# A minibinder against an ASCH domain

A glutamate with a phenylalanine beside it marks one edge of this site on an ASCH domain-containing protein from the Patescibacteria group. The pair sits on a helix, and neighboring loops and strands add charged and aromatic side chains.

Target sequence: MTKTHTVSIREVDRKFFKAIKDGTKITETRAATEKYRAIKEGDILDFVCGKDHVQKKVVGVKLFRTVEEMAGELGIKQIMPFVNSLEEMKQIYYSFPNYKEKIEEFGLVVFELE

Starting binder, 76 residues: NEDDDDEDDENGDDSPEARVKWAIRAVVIREMRERGYSEAAIERLRRRFKRRLPGADAASARRFLREMRRFARSLQ

Modelled complex:
Amino acid sequence: MTKTHTVSIREVDRKFFKAIKDGTKITETRAATEKYRAIKEGDILDFVCGKDHVQKKVVGVKLFRTVEEMAGELGIKQIMPFVNSLEEMKQIYYSFPNYKEKIEEFGLVVFELE
Amino acid sequence: NEDDDDEDDENGDDSPEARVKWAIRAVVIREMRERGYSEAAIERLRRRFKRRLPGADAASARRFLREMRRFARSLQ
Repeated sequence: MTKTHTVSIREVDRKFFKAIKDGTKITETRAATEKYRAIKEGDILDFVCGKDHVQKKVVGVKLFRTVEEMAGELGIKQIMPFVNSLEEMKQIYYSFPNYKEKIEEFGLVVFELE
Repeated sequence: NEDDDDEDDENGDDSPEARVKWAIRAVVIREMRERGYSEAAIERLRRRFKRRLPGADAASARRFLREMRRFARSLQ
């Protein structure tokens, strides 16, 4: 049975939400905590930013140990439109509550979206 | 499960208490991995302290660290 998972996006990150909605951002990355490791190919992600929603189907799931490994394999632009360097990407992830520690402990999961 | 949201979300708990917990947890888990603990033992530590928060003050943080280290030793 297909499951739908809520994925919150902070208001300050609305440009990434809009890119998902517009189809120009085709991946979503999270620290690979228990919630996100439970998401499987075929599931639906319901992205929520403020009162706005958009649903996307998960068509692929990839695991990485570090931001560096992920960026090296996928390319920075594919992960974060509007970001031009690995260091900038890392600063964005580390701005999330406790995310440096979460990534160190759990690694990263990338959902490919359709 | 409400407590999983604190671990899973970009809007997770950014309180001083949570920052102290995550810092202490990172130290203890690193120590456990360096000493060769299984991932199952580490998961048991995660579960034991999942809903626990220290106070943000130094004395509370030191007690929490000592408690977590003591529990980790019991899993060895």

The binder met the site with an acidic N-terminal loop and two helices. Each mutant was compared with the parent sequence, meaning the best design up to that point. Nothing was measured: the structures were computed, and every shift in binding reflects how a model judged the predicted interface.

## The end of the loop and the two helices

D14L replaced a binder loop aspartate that lay against target Pro97. Predicted affinity decreased, and the model could not place the mutant with confidence. Leucine might seem a natural partner for proline, but a small polar residue may suit this stretch of loop better.

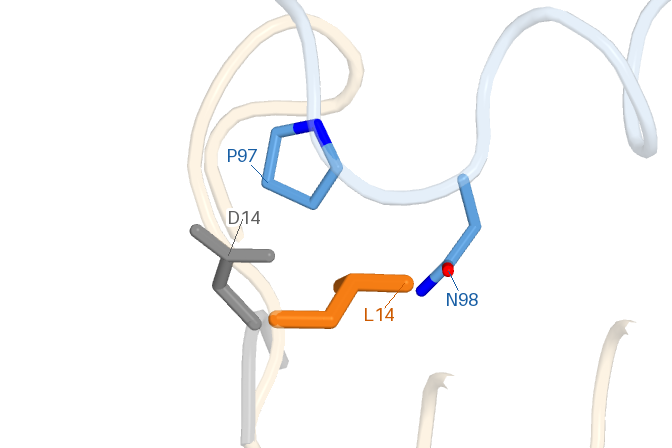
D14L overlaid on the parent's pose by target Pro97 and Asn98, with the old side chain gray, the new one orange and target residues blue. Only one of the repeated predictions is pictured each time, with dashes for its possible hydrogen bonds; the text follows the consensus of the predictions, so the two can differ.

R30L changed an arginine on the binder's first helix that only grazed target Glu104. This mutant was predicted to bind more weakly and had no reliable pose. So light a contact explains little, though a positive charge may be useful facing this acidic helix.

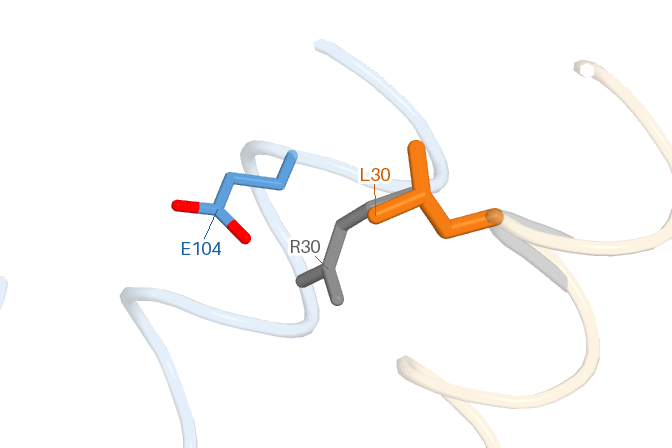
R30L on the parent's pose, with target Glu104.

R46P altered the binder's second helix, where Arg46 rested on target Glu105 and Phe106 and formed a salt bridge with the former. By the model, binding became less likely, and the placement was uncertain. Proline lacks a backbone NH and probably disturbed the helix, besides removing the long side chain.

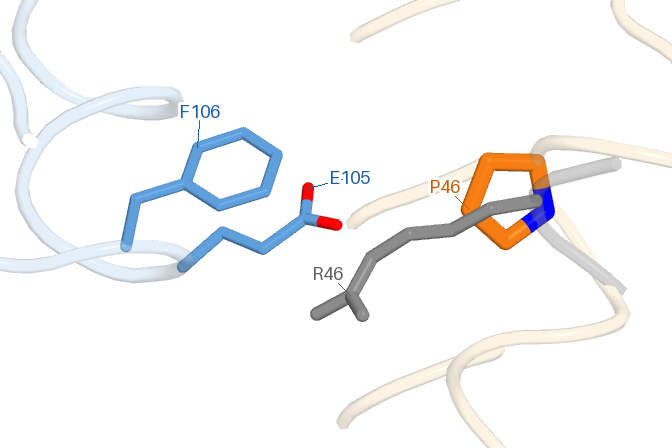
R46P on the parent's pose, with target Glu105 and Phe106.

E34A shortened a glutamate on the binder's first helix that had no consistent contact with the target. Predicted affinity increased greatly, and the mutant became the parent sequence. Ala34 made no steady contact either, but the binder's loop shifted. Asp6 gained a salt bridge to target Lys102, and Glu7 settled on target Thr33, near the like charge of target Glu34. Binder Asp8 lost its hydrogen bond to Thr33, while Glu10 left the acidic target residues Asp13 and Glu28. The benefit was presumably indirect, perhaps from a steadier helix or less negative charge.

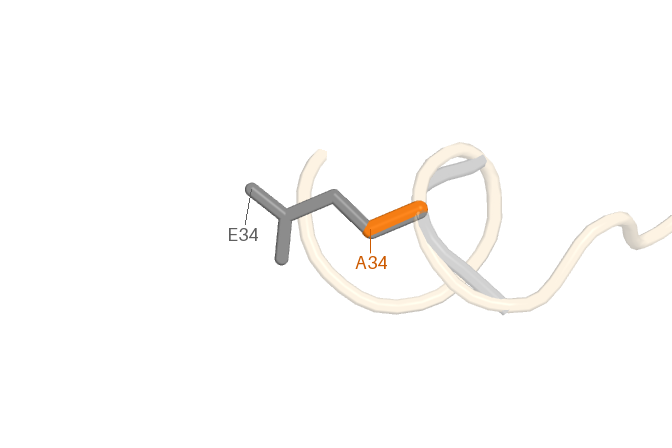
E34A with the old binder laid onto the new pose and no target residue near enough to draw.

## The middle of the loop and the first helix

D13R reversed the charge of binder Asp13, which had a backbone hydrogen bond with target Asn98. The mutant was predicted to bind far more weakly, with no dependable pose. A backbone bond does not itself require aspartate, so the side chain may have helped shape the loop.

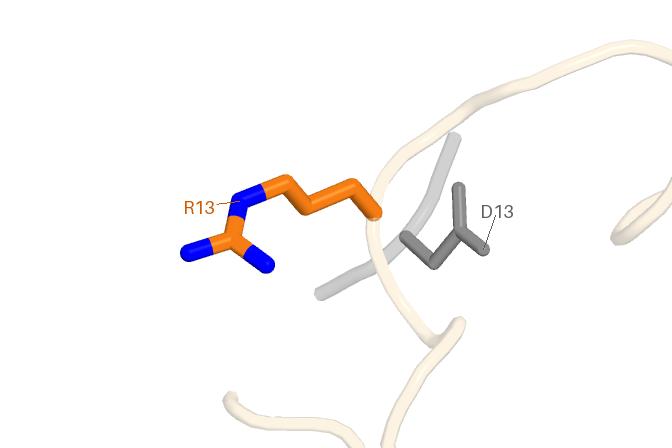
D13R on the parent's pose, with no target residue within drawing range.

E10R reversed another loop charge, at a binder glutamate that touched target Ser8 and Arg10 and hydrogen-bonded to the latter's backbone. The mutant was predicted to bind more tightly and became the parent sequence. The new arginine lay against target Arg10, Arg30 and Phe96, formed a salt bridge with Glu28 and hydrogen-bonded to the Thr29 backbone. These gains apparently outweighed the nearby positive charge of target Arg30 and the loss of some contacts made by binder Glu7 and Asp9.

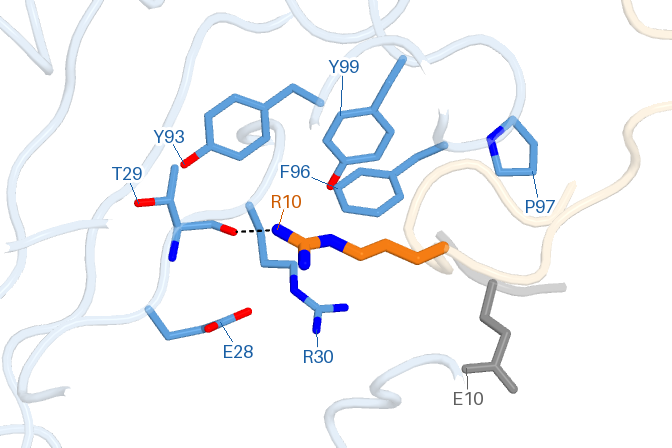
E10R among target Glu28, Thr29, Arg30, Tyr93, Phe96, Pro97 and Tyr99.

D14Y put an aromatic ring where binder Asp14 met target Pro97. Predicted affinity fell sharply, and no trustworthy pose emerged. As with leucine, a larger, more hydrophobic residue seemed a poor substitute for aspartate here.

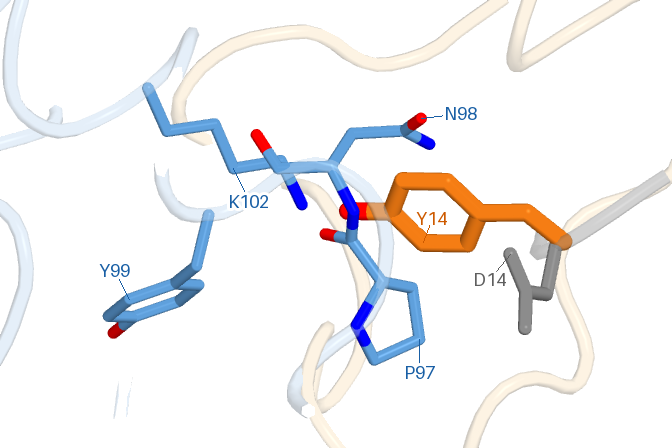
D14Y on the parent's pose, with target Pro97, Asn98, Tyr99 and Lys102.

R10N+R25A replaced two binder arginines: Arg10, paired with target Glu28 beside Phe96, and Arg25, paired from the first helix with target Glu105. The model rated this mutant much less likely to bind and could not settle on a pose. Neither new residue could form a salt bridge, a plausible cause, but their separate effects were unknown.

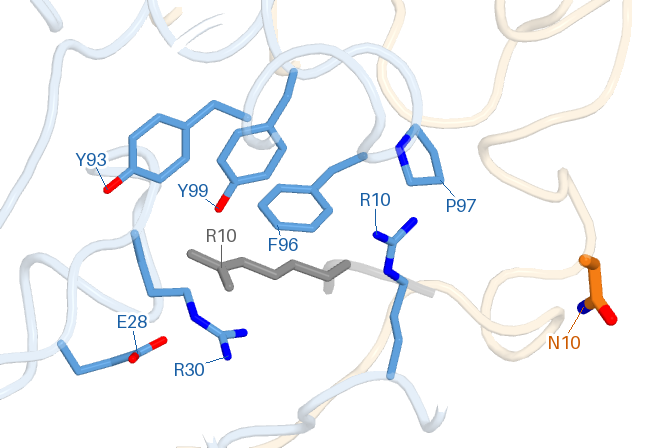
R10N on the parent's pose, with target Arg10, Glu28, Arg30, Phe96 and neighbors.

R25D changed only the binder arginine that bridged to target Glu105. Binding was predicted to be much weaker, again without a reliable placement. Like alanine, aspartate could not pair with Glu105, and it would probably repel it as well.

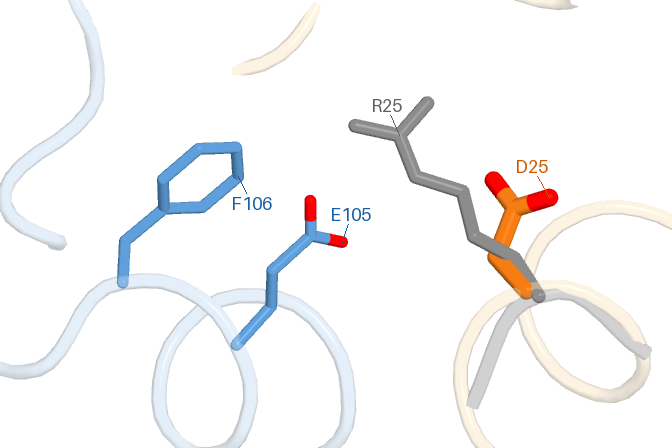
R25D on the parent's pose, with target Glu105 and Phe106.

D9H replaced a binder loop aspartate that just brushed target Lys102. Predicted affinity decreased steeply. His9 lay against target Tyr99, a contact that does not explain the drop. Losing a negative charge near the lysine may have contributed.

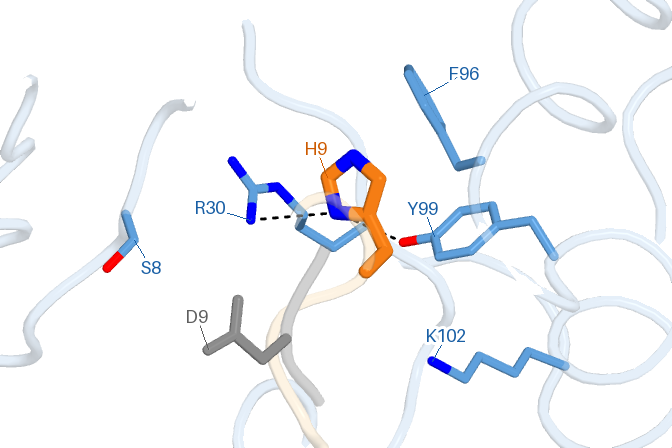
D9H with target Ser8, Arg30, Phe96, Tyr99 and Lys102.

R30H returned to binder Arg30, which by now had a salt bridge with target Glu104. The mutant was less likely to bind, by the model. His30 made no lasting contact, and binder Arg33 lost its hydrogen bond to the Glu104 backbone, although binder Asp8 and Asp9 gained bonds with target Thr33 and Lys102. Histidine, like leucine, probably lacked the reach and charge for Glu104.

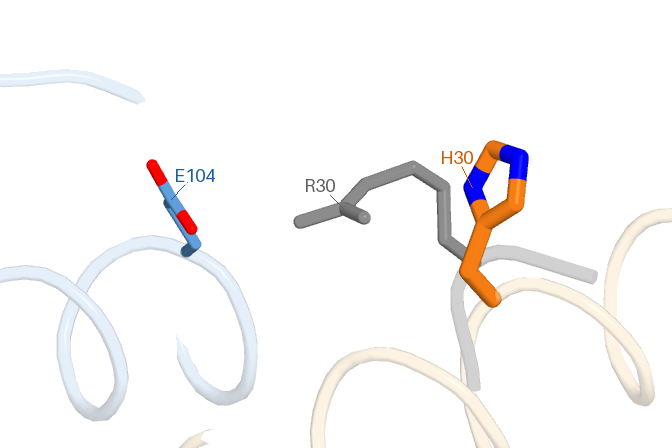
R30H with target Glu104.

D6S+R10Y changed binder Asp6, then only lightly touching target Lys102, and binder Arg10, with its links to target Glu28, Thr29 and Phe96. The pair was predicted to bind more weakly. Ser6 made a backbone hydrogen bond with Lys102. Tyr10 kept the arginine's packing and its bond to Thr29, and added target Tyr99, but had no salt bridge to Glu28. That loss may have mattered, though neither change was tried alone.

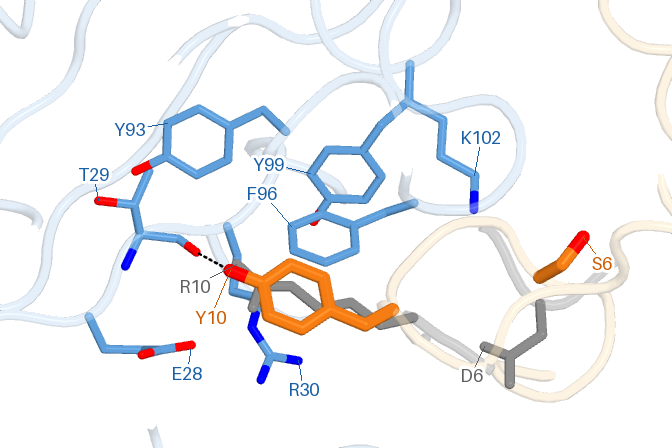
R10Y and D6S with target Glu28, Thr29, Arg30, Phe96, Lys102 and neighbors.

## The start of the loop and the acidic edge

D3E+R46Q combined a change at binder Asp3, which had no regular target contact, with one at binder Arg46, which lay on target Glu105 and Phe106 and was salt-bridged to Glu105. Predicted affinity increased greatly, and this became the parent sequence. Glu3 stayed free of steady contacts. Gln46 kept the packing and hydrogen-bonded to Glu105. In the binder's loop, Glu7 reached target Phe106, Asp8 bonded to Thr33, and Asp9 gained a backbone bond with Lys102. Unlike proline, glutamine suits a helix, and a charge appeared unnecessary here. Still, the gain could not be assigned to either change.

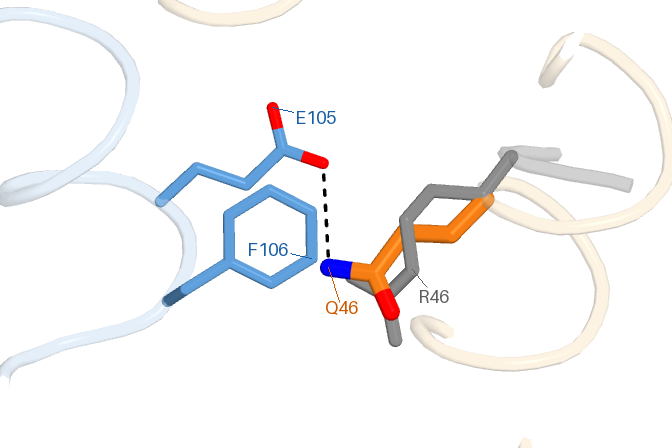
R46Q with target Glu105 and Phe106.

D8A trimmed a binder aspartate that hydrogen-bonded to target Thr33 and touched Lys35. Predicted affinity was about the same, and the parent sequence was kept. Ala8 rested on target Lys35 and Tyr36, and binder Ala26 met target Glu101, while binder Asp6 and Asp9 lost their bonds to Lys102. The new packing may have offset the lost polar contacts.

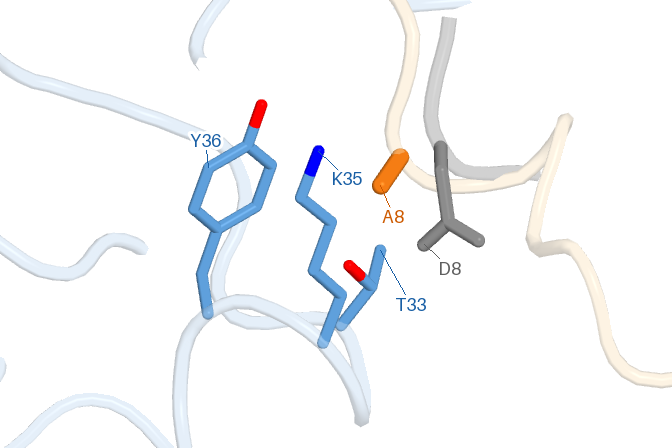
D8A with target Thr33, Lys35 and Tyr36.

R33L replaced an arginine on the binder's first helix that hydrogen-bonded to the backbone of target Glu104 and Glu105, close to the like charge of target Arg65. The model found binding far less likely and gave no convincing pose. Leucine's side chain cannot donate hydrogen bonds, which probably cost more than any relief from repulsion.

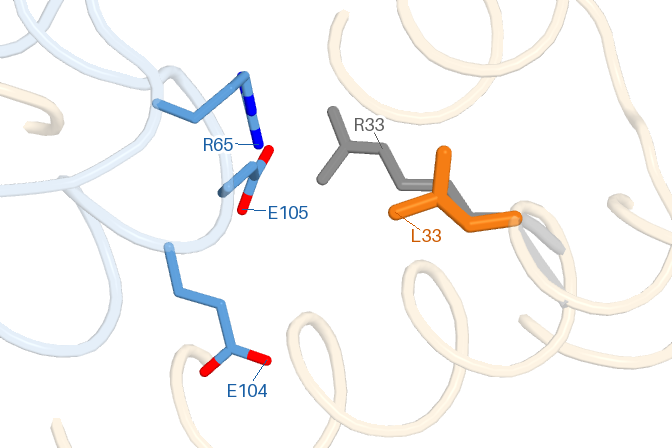
R33L on the parent's pose, with target Arg65, Glu104 and Glu105.

D8Y+D14E enlarged two binder aspartates, Asp8 at target Thr33 and Lys35, and Asp14 at target Pro97. The mutant was predicted to bind much more weakly. It adopted a different pose, with Tyr8 on target Arg10, Phe96 and Pro97, and Glu14 salt-bridged to Lys102. Either larger side chain could have upset the loop's original fit.

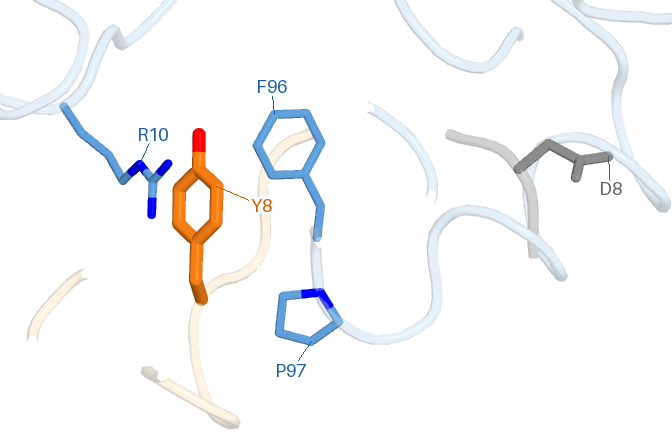
D8Y with the old binder laid onto the new pose, by target Arg10, Phe96 and Pro97.

## The whole interface

The best design was the D3E+R46Q mutant, carrying D3E+E10R+E34A+R46Q in all. It had a confidently modelled interface and was predicted to bind far more tightly than the starting binder.

Final sequence: NEEDDDEDDRNGDDSPEARVKWAIRAVVIREMRARGYSEAAIERLQRRFKRRLPGADAASARRFLREMRRFARSLQ

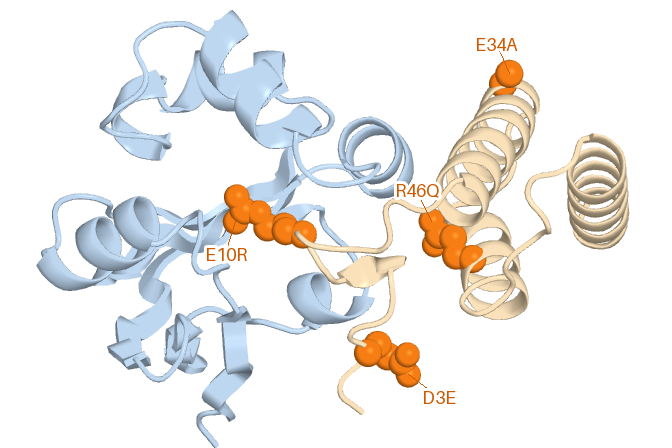
The final complex, with the target pale blue, the binder pale orange and the changed side chains as orange spheres.

Along the target's acidic helix, the predictions favored arginines at binder positions 25, 30 and 33, meeting Glu105, Glu104 and their backbone. At binder position 46 they favored a long, polar, helix-compatible residue such as glutamine against Glu105 and Phe106. Binder Trp22 covered target Asn98, Glu101, Lys102 and Phe106, and Ile29 lay on Glu105, though neither was varied.

In the binder's loop, the predictions favored arginine at position 10, reaching target Glu28 beside Phe96 and Tyr99, and aspartates at 9, 13 and 14, along target Lys102, Asn98 and Pro97. Position 8 accepted aspartate or alanine. Away from the contacts, alanine was preferred to glutamate at binder position 34.

The predictions argued against bulky replacements for the loop aspartates, proline in the second helix, an acid facing target Glu105, and trading the first helix's contact arginines for shorter, uncharged residues.